# Antibody interface design against an MftR C-terminal domain-containing protein

The target was an MftR C-terminal domain-containing protein from Actinorhabdospora filicis, possibly a single domain of it. The site was a largely helical surface with adjoining loops, rich in charged side chains, and the binder was an antibody Fv. All structures and outcomes here were computed, and none was measured in an assay.

Target sequence: MRELAIEDLRLLIGQRIGLEFVIPVALERLRDDPLSAGDLYPGDLLTAVLRVLATFWKAQPALACQLREILADVTDRPTEIADAIEAFSTGR

Starting antibody: VH: EVQLVESGGGLVQPGGSLRLSCAASGFTFSSGSMHWVRQAPGKGLEWVAKIRPRTGKTYYADSVKGRFTISADTSKNTAYLQMNSLRAEDTAVYYCSRKDYSTDYTPASYWGQGTLVTVSS VL: DIQMTQSPSSLSASVGDRVTITCRASQDIYNDLAWYQQKPGKAPKLLIYSASSLASGVPSRFSGSRSGTDFTLTISSLQPEDFATYYCQQSGQTPYWTFGQGTKVEIK

Computed backbone of the complex, before any changes:
């Protein structure tokens, strides 16, 4: 199996392709470094994950717990990340 | 297959220093986070410190901030807790701990056996 | 800071009894709560993650539930090997972990 690059994960998540399989892999990468960058900016993968629809997170409460654990120590929050965190927090 | 082994505990006088080690095997050491948790004799569990080895980001409990330093050496697969200005209330068994995820993304919690630190005159 | 208030501090029960242990968070922690079992001289063992999900290898007599900020660990039919101290833990709201004070379960 080829390992997916950060940009591959970001694109698949943005297109809502295979979320049940892609989100756990993205969370693995974000646990190492929440600000991992694809091609756009530091944290662009995290931003894509945070903007996944609330219906996904309601169906996957264990994965939502994992995402909150990752966020718990993300203290430096540029505007894009801060907005995405707020959207995730209000939509769940 | 995942193993965490603490070492470096012992008897030390108040104001002294000790360095604890947590030797790790069976997983990618740079992944996720490593934690130290302590338990005073007959008491509950108290979180102490956290490090993300890949980024070096660290966090500390208020009770140890400024006195303890957590670090990691990826080349040795080892996390450390440097404890300075030790006090009697630091007497505890110290565990290192981490959470990993299996191939089906179910979490598994790993703990070492613990190493005892006694701070006494 | 987040506080986890666990009760009771200890209990005695007979083999076969239904045992309930509660943990209250000082603020909303969603489902970000775990339960651990610790036997004397041993490190804690994960029982429940995400409030209600059973960890690998844990017997089905253990279950977890949530109502708002109140969390419950239930042992449906207590066994002799369940003599231990149980801790709740939050991990998803802060960089730190917060443990409850523990509940010692004694077999009568």

Numbering is sequential along each chain. On the target, Asp32, Asp33, Glu69 and Asp73 supplied negative charge, while Arg31, Arg68 and Arg92 supplied positive charge. Each variant was built on the best design so far, the incumbent, and compared with it.

## Tyrosine in place of heavy-chain Gly32, phenylalanine in place of heavy-chain Tyr101

Gly32, in CDR-H1, hydrogen-bonded through its backbone to target Asp32. Tyr101, in CDR-H3, lay against target Arg31 and Gln66 and hydrogen-bonded to Glu69.

The variant was predicted to bind the target far worse. It could not be placed reliably, so its contacts were unknown. Phenylalanine lacks tyrosine's hydroxyl, and a ring at position 32 may have crowded the interface; either could have been responsible.

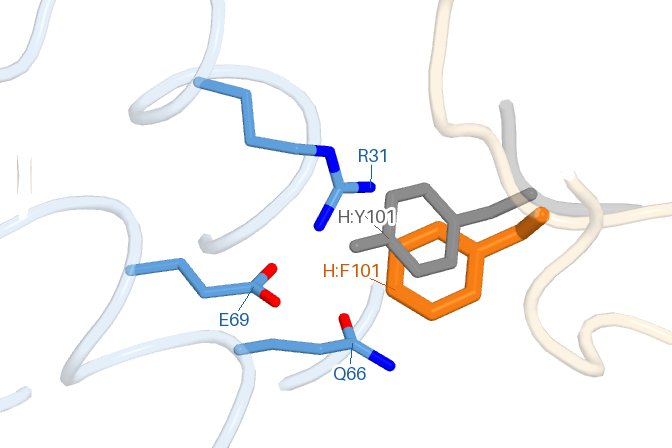
Phenylalanine (orange) in place of heavy-chain Tyr101 (gray), overlaid on the earlier pose, with target Arg31, Gln66 and Glu69 (blue). Each close-up shows one of several predicted models, with close polar atoms joined by dashes; a bond that most other predictions lack is treated as absent in the text.

## Lysine in place of heavy-chain Arg54, arginine in place of heavy-chain Tyr59

Both positions belonged to CDR-H2. Arg54 formed a salt bridge with target Asp32. Tyr59 rested on target Asp73 and hydrogen-bonded to its backbone.

Predicted binding improved over the incumbent, and both changes were carried forward. Lys54 only grazed target Asp32, but Arg59 kept the backbone hydrogen bond and added a salt bridge to Asp73, against which heavy-chain Arg52 now also packed. Arginine can donate hydrogen bonds while pairing with a carboxylate, making it the likelier contributor, although neither change was tested alone.

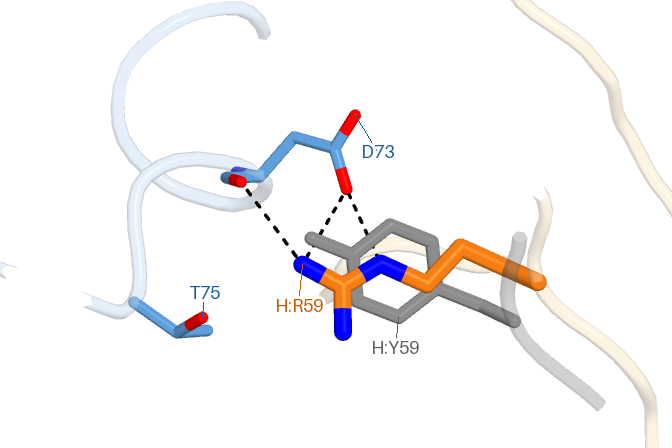
Arginine in place of heavy-chain Tyr59, with target Asp73 and Thr75.

## Arginine in place of heavy-chain Tyr101, tryptophan in place of light-chain Asn31

Tyr101 contacted target Arg31, Gln66 and Glu69, whereas Asn31, in CDR-L1, only brushed target Cys65 and Arg68.

The computed verdict was a large loss, and no dependable pose emerged. Arginine might have paired with target Glu69, but it gave up the aromatic ring and put positive charge near target Arg31. The bulky tryptophan may also have interfered.

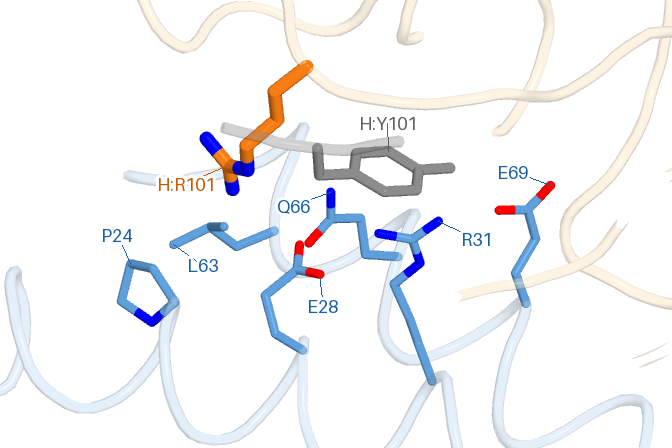
Arginine in place of heavy-chain Tyr101, with target residues including Arg31, Gln66 and Glu69.

## Asparagine in place of heavy-chain Arg52, tyrosine in place of heavy-chain Arg59

Both arginines formed salt bridges with target Asp73. Arg52 also packed against target Pro34 and hydrogen-bonded to the backbone of Arg31, while Arg59 bonded to the backbone of Asp73.

This variant was expected to bind worse. Both new residues kept the backbone hydrogen bonds, but the salt bridges and the Pro34 contact disappeared. Heavy-chain Gly32 lost its hydrogen bond, and heavy-chain Lys57 gained one to target Thr75. The result suggested that neutral hydrogen bonding could not substitute for positive charge around Asp73.

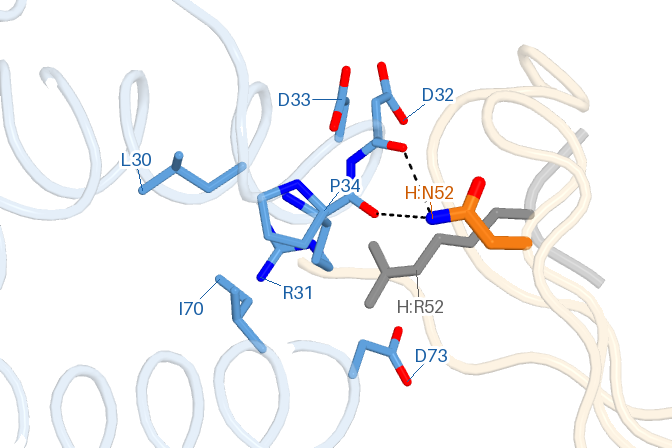
Asparagine in place of heavy-chain Arg52, with target residues including Arg31, Pro34 and Asp73.

## Alanine in place of heavy-chain Thr55, histidine in place of heavy-chain Tyr101

Thr55 rested on target Asp33, and Tyr101 spanned target Arg31, Gln66 and Glu69.

Modelled binding deteriorated sharply versus the incumbent. Ala55 made no lasting contact, and His101 engaged only target Gln66. Heavy-chain Lys54 gained a salt bridge to target Asp32, but heavy-chain Arg52 left Pro34 and heavy-chain Arg59 lost its backbone bond. Both replacements were probably too short to reach the former partners.

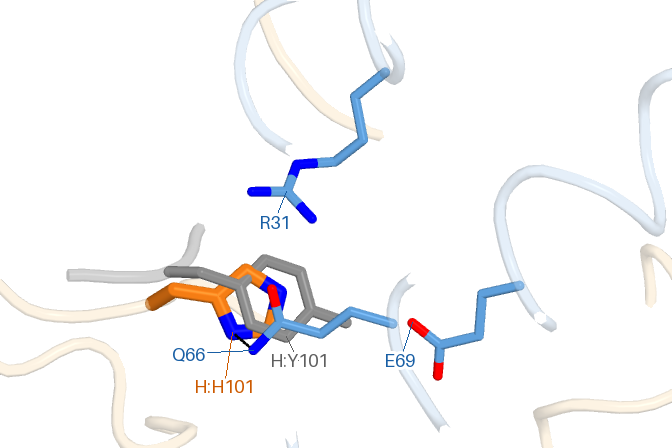
Histidine in place of heavy-chain Tyr101, with target Arg31, Gln66 and Glu69.

## Glutamine in place of light-chain Asn31, threonine in place of light-chain Ser91

Asn31 lay at the fringe of target Cys65 and Arg68. Ser91, in CDR-L3, hydrogen-bonded to target Glu69.

The prediction came out as a gain, and this variant became the incumbent. Gln31 made only slight contact with target Arg68, Thr91 preserved the bond to Glu69, and heavy-chain Arg52 stopped packing against Asp73. These contacts did not explain the improvement. Threonine's extra methyl group might have steadied the hydroxyl, but that was conjecture.

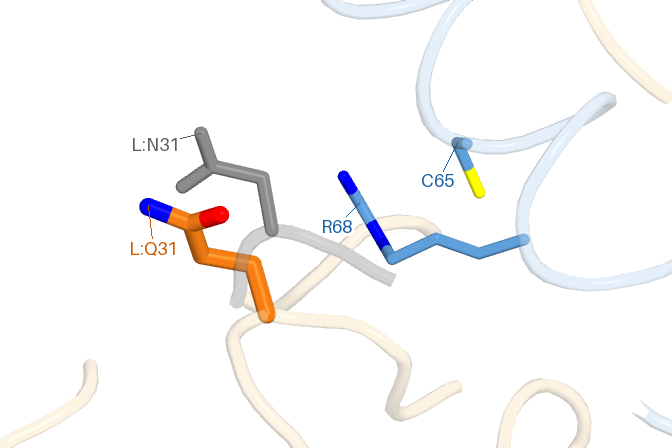
Glutamine in place of light-chain Asn31, with target Cys65 and Arg68.

## Arginine in place of light-chain Asp32, isoleucine in place of light-chain Thr94

Light-chain Asp32 formed a salt bridge with target Arg68, while Thr94 scarcely reached target Ala72.

The variant was predicted to bind much more weakly, and its position on the target was unresolved. Reversing the charge opposite Arg68 would have turned attraction into repulsion, a likelier cause than the peripheral isoleucine.

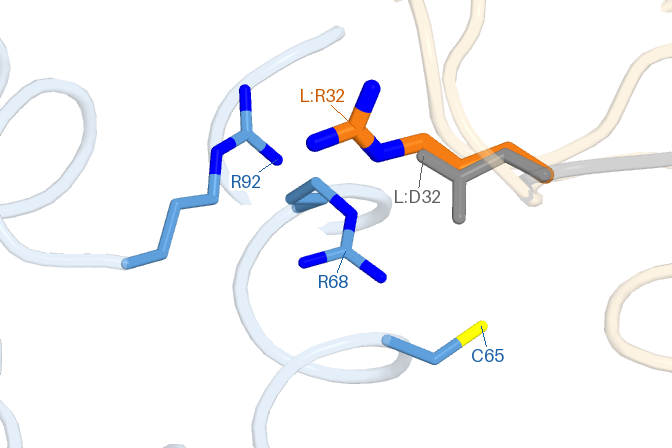
Arginine in place of light-chain Asp32, overlaid on the earlier pose, with target Cys65, Arg68 and Arg92.

## Arginine in place of heavy-chain Lys54, leucine in place of heavy-chain Lys99

In the incumbent, Lys54 lay against target Asp32, and Lys99 formed a salt bridge with target Glu69.

Predicted binding fell far below the incumbent's. Arg54 simply packed against Asp32. Leu99 touched Glu69 and made a backbone hydrogen bond to target Arg31, while heavy-chain Gly32, Thr55 and Arg59 each lost a contact. Since the starting design had accommodated Arg54, suspicion fell on leucine, which placed a hydrocarbon beside a carboxylate stripped of its charged partner.

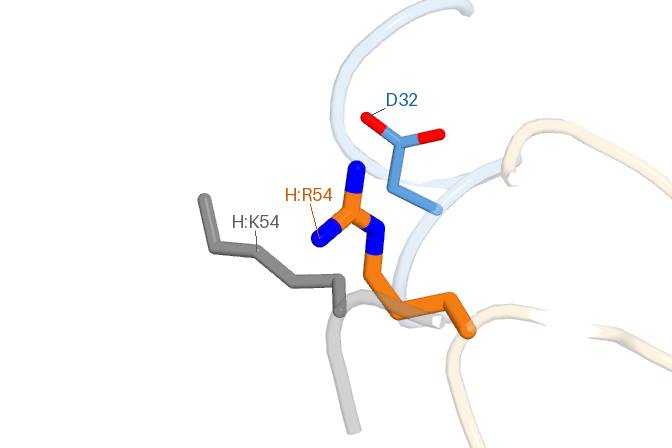
Arginine in place of heavy-chain Lys54, with target Asp32.

## Glycine in place of heavy-chain Arg59, phenylalanine in place of light-chain Gly92

Arg59 held both the side chain and the backbone of target Asp73. Gly92 sat lightly against target Arg68, Glu69 and Ala72.

The computed result was a loss. Gly59 had no persistent contact, Phe92 merely skimmed Ala72, and light-chain Thr91 lost its bond to Glu69. The variant apparently surrendered useful polar interactions without finding a surface for the new ring.

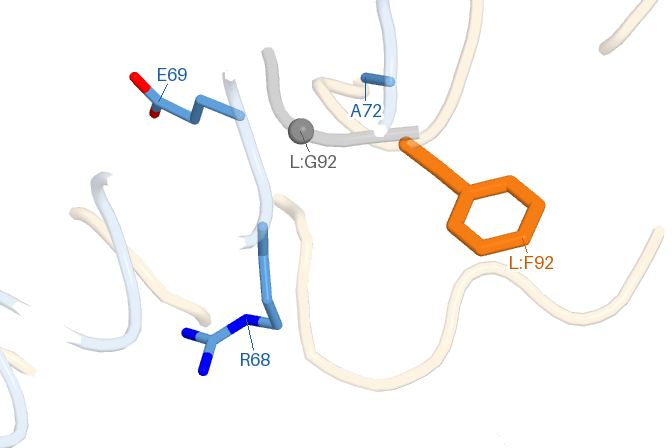
Phenylalanine in place of light-chain Gly92, with target Arg68, Glu69 and Ala72.

## Tryptophan in place of heavy-chain Gly32, histidine in place of heavy-chain Arg59

Gly32 bonded through its backbone to target Asp32, and Arg59 paired with target Asp73.

This variant was modelled as binding far worse. Trp32 packed against target Arg31, Gln66, Glu69 and Ile70, but the pose shifted. Heavy-chain Tyr101 left Arg31, heavy-chain Arg52 and Thr55 left Pro34 and Asp33, and His59 hardly reached Asp73. As with tyrosine earlier, a large ring at position 32 may have prevented the original close fit, and extra packing did not compensate.

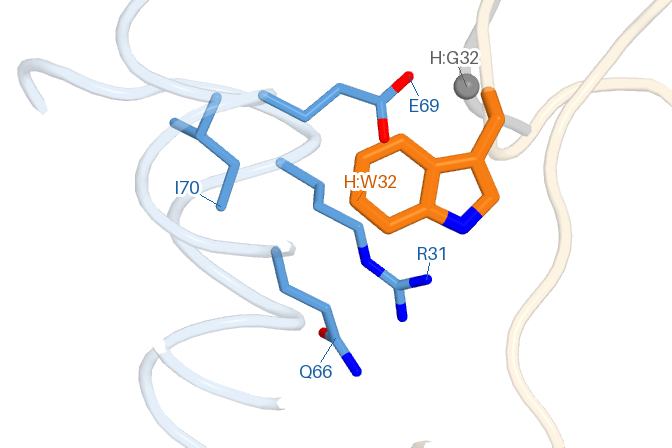
Tryptophan in place of heavy-chain Gly32, with the earlier binder overlaid on the new pose, beside target Arg31, Gln66, Glu69 and Ile70.

## Arginine in place of heavy-chain Lys50, leucine in place of heavy-chain Tyr101

Lys50 formed a salt bridge with target Asp73, and Tyr101 combined packing on target Arg31 and Gln66 with a bond to Glu69.

Expected binding dropped steeply versus the incumbent. Arg50 kept the salt bridge, but Leu101 touched only Gln66. The antibody shifted, and heavy-chain Arg52 traded its Asp73 salt bridge for one with target Asp32. Hydrophobic bulk alone seemed a poor substitute for tyrosine, though the larger Arg50 may have contributed.

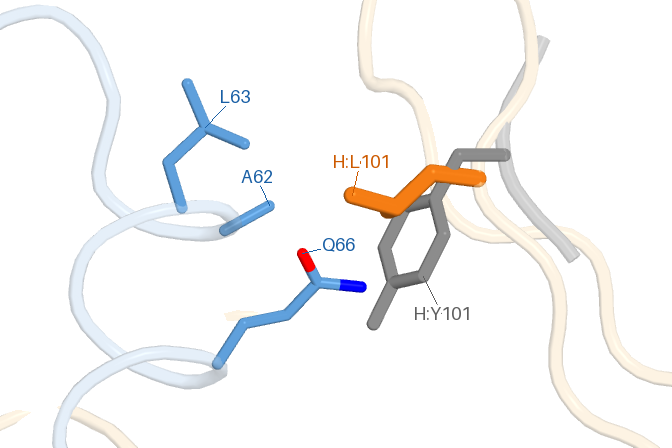
Leucine in place of heavy-chain Tyr101, with the earlier binder overlaid on the new pose, beside target Ala62, Leu63 and Gln66.

## Proline in place of light-chain Gly92, asparagine in place of light-chain Gln93

Both residues made only glancing contacts, Gly92 with target Arg68, Glu69 and Ala72, and Gln93 with Ala72.

The predicted verdict was a heavy loss. Pro92 packed against target Cys65, Arg68 and Glu69, while Asn93 stayed marginal. Meanwhile, heavy-chain Arg52, Thr55 and Arg59 each lost a contact. Glycine's small size and flexibility may have let both chains settle together, a reading also consistent with the phenylalanine variant.

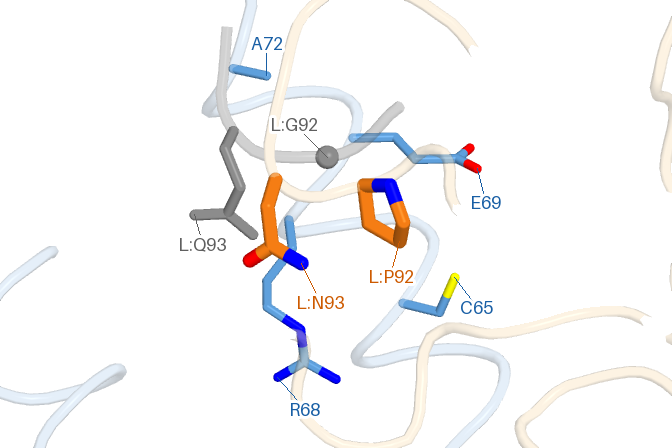
Proline and asparagine in place of light-chain Gly92 and Gln93, with target Cys65, Arg68, Glu69 and Ala72.

## Arginine in place of heavy-chain Thr55, arginine in place of heavy-chain Tyr105

Thr55 touched target Asp33, and Tyr105 covered target Pro24 and Leu63.

The double-arginine variant was predicted to bind far worse. Arg55 formed a salt bridge with Asp33, and Arg105 bonded to the backbone of target Glu20 while still touching Pro24. However, the Leu63 contact and the heavy-chain Gly32 hydrogen bond were lost. A new salt bridge thus guaranteed nothing, and the nonpolar patch probably suited a ring better than a charge.

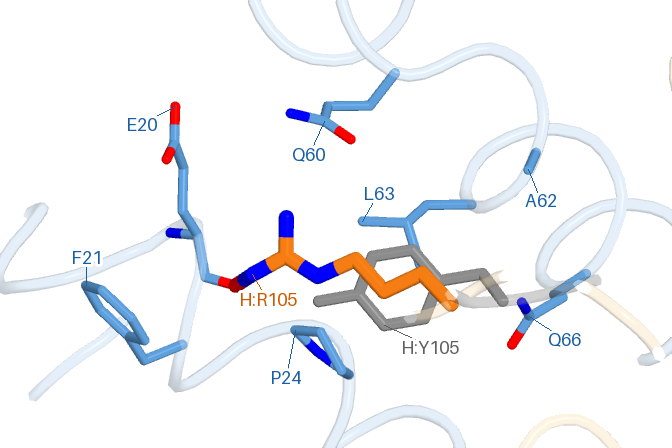
Arginine in place of heavy-chain Tyr105, with target residues including Glu20, Pro24 and Leu63.

## Histidine in place of heavy-chain Thr55, aspartate in place of light-chain Pro95

Thr55 packed against target Asp33, and Pro95 against target Asp73.

Computed binding deteriorated greatly versus the incumbent. His55 bonded to the backbone of target Asp32, while Asp95 brought negative charge close to Asp73. Heavy-chain Gly32 and Arg59 lost their backbone bonds, despite gains by heavy-chain Lys54 and Lys57. Repulsion between carboxylates was a plausible cause, although every variant lacking Thr55 had fared badly.

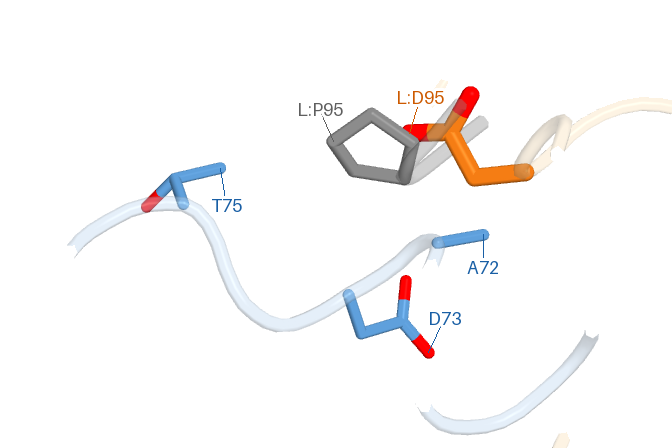
Aspartate in place of light-chain Pro95, with target Ala72, Asp73 and Thr75.

## Glutamine in place of heavy-chain Tyr101, proline in place of light-chain Asp32

Tyr101 engaged target Arg31, Gln66 and Glu69, and light-chain Asp32 paired with target Arg68.

The modelled outcome was a large loss, without a trustworthy pose. Glutamine offered hydrogen bonding but no ring, and proline removed the charge opposite Arg68. Both chains probably lost an anchor.

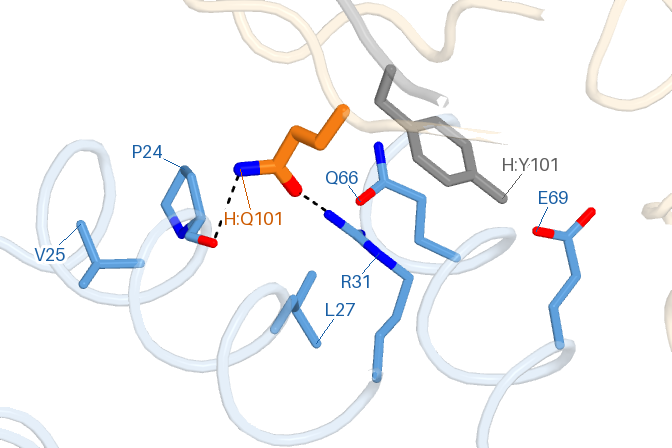
Glutamine in place of heavy-chain Tyr101, with target residues including Arg31, Gln66 and Glu69.

## The final design and the target's preferences

The best design carried heavy-chain Lys54 and Arg59 with light-chain Gln31 and Thr91. It was predicted to bind far better than the starting antibody, with moderate confidence in the modelled interface.

Final antibody: VH: EVQLVESGGGLVQPGGSLRLSCAASGFTFSSGSMHWVRQAPGKGLEWVAKIRPKTGKTRYADSVKGRFTISADTSKNTAYLQMNSLRAEDTAVYYCSRKDYSTDYTPASYWGQGTLVTVSS VL: DIQMTQSPSSLSASVGDRVTITCRASQDIYQDLAWYQQKPGKAPKLLIYSASSLASGVPSRFSGSRSGTDFTLTISSLQPEDFATYYCQQTGQTPYWTFGQGTKVEIK

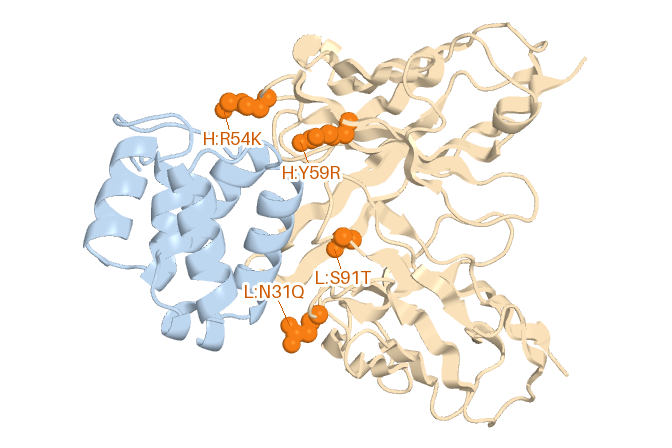
The final complex, with the target pale blue, the binder pale orange and side chains differing from the start as orange spheres.

Because changes always came in pairs, individual preferences remained inferences. The predictions favored matching charges locally: heavy-chain Lys50, Arg52 and Arg59 around target Asp73, heavy-chain Lys99 and a hydroxyl at light-chain position 91 beside target Glu69, and light-chain Asp32 opposite target Arg68.

They also favored tyrosine at heavy-chain position 101, whose ring and hydroxyl together served target Arg31, Gln66 and Glu69, and at heavy-chain position 105, over target Pro24 and Leu63. Glycine appeared preferable at heavy-chain position 32 and light-chain position 92, as did threonine at heavy-chain position 55. The predictions argued against crowding those glycine positions, replacing the two tyrosines, removing the charged partners of target Glu69 and Asp73, and placing like charges beside target Arg68 or Asp73.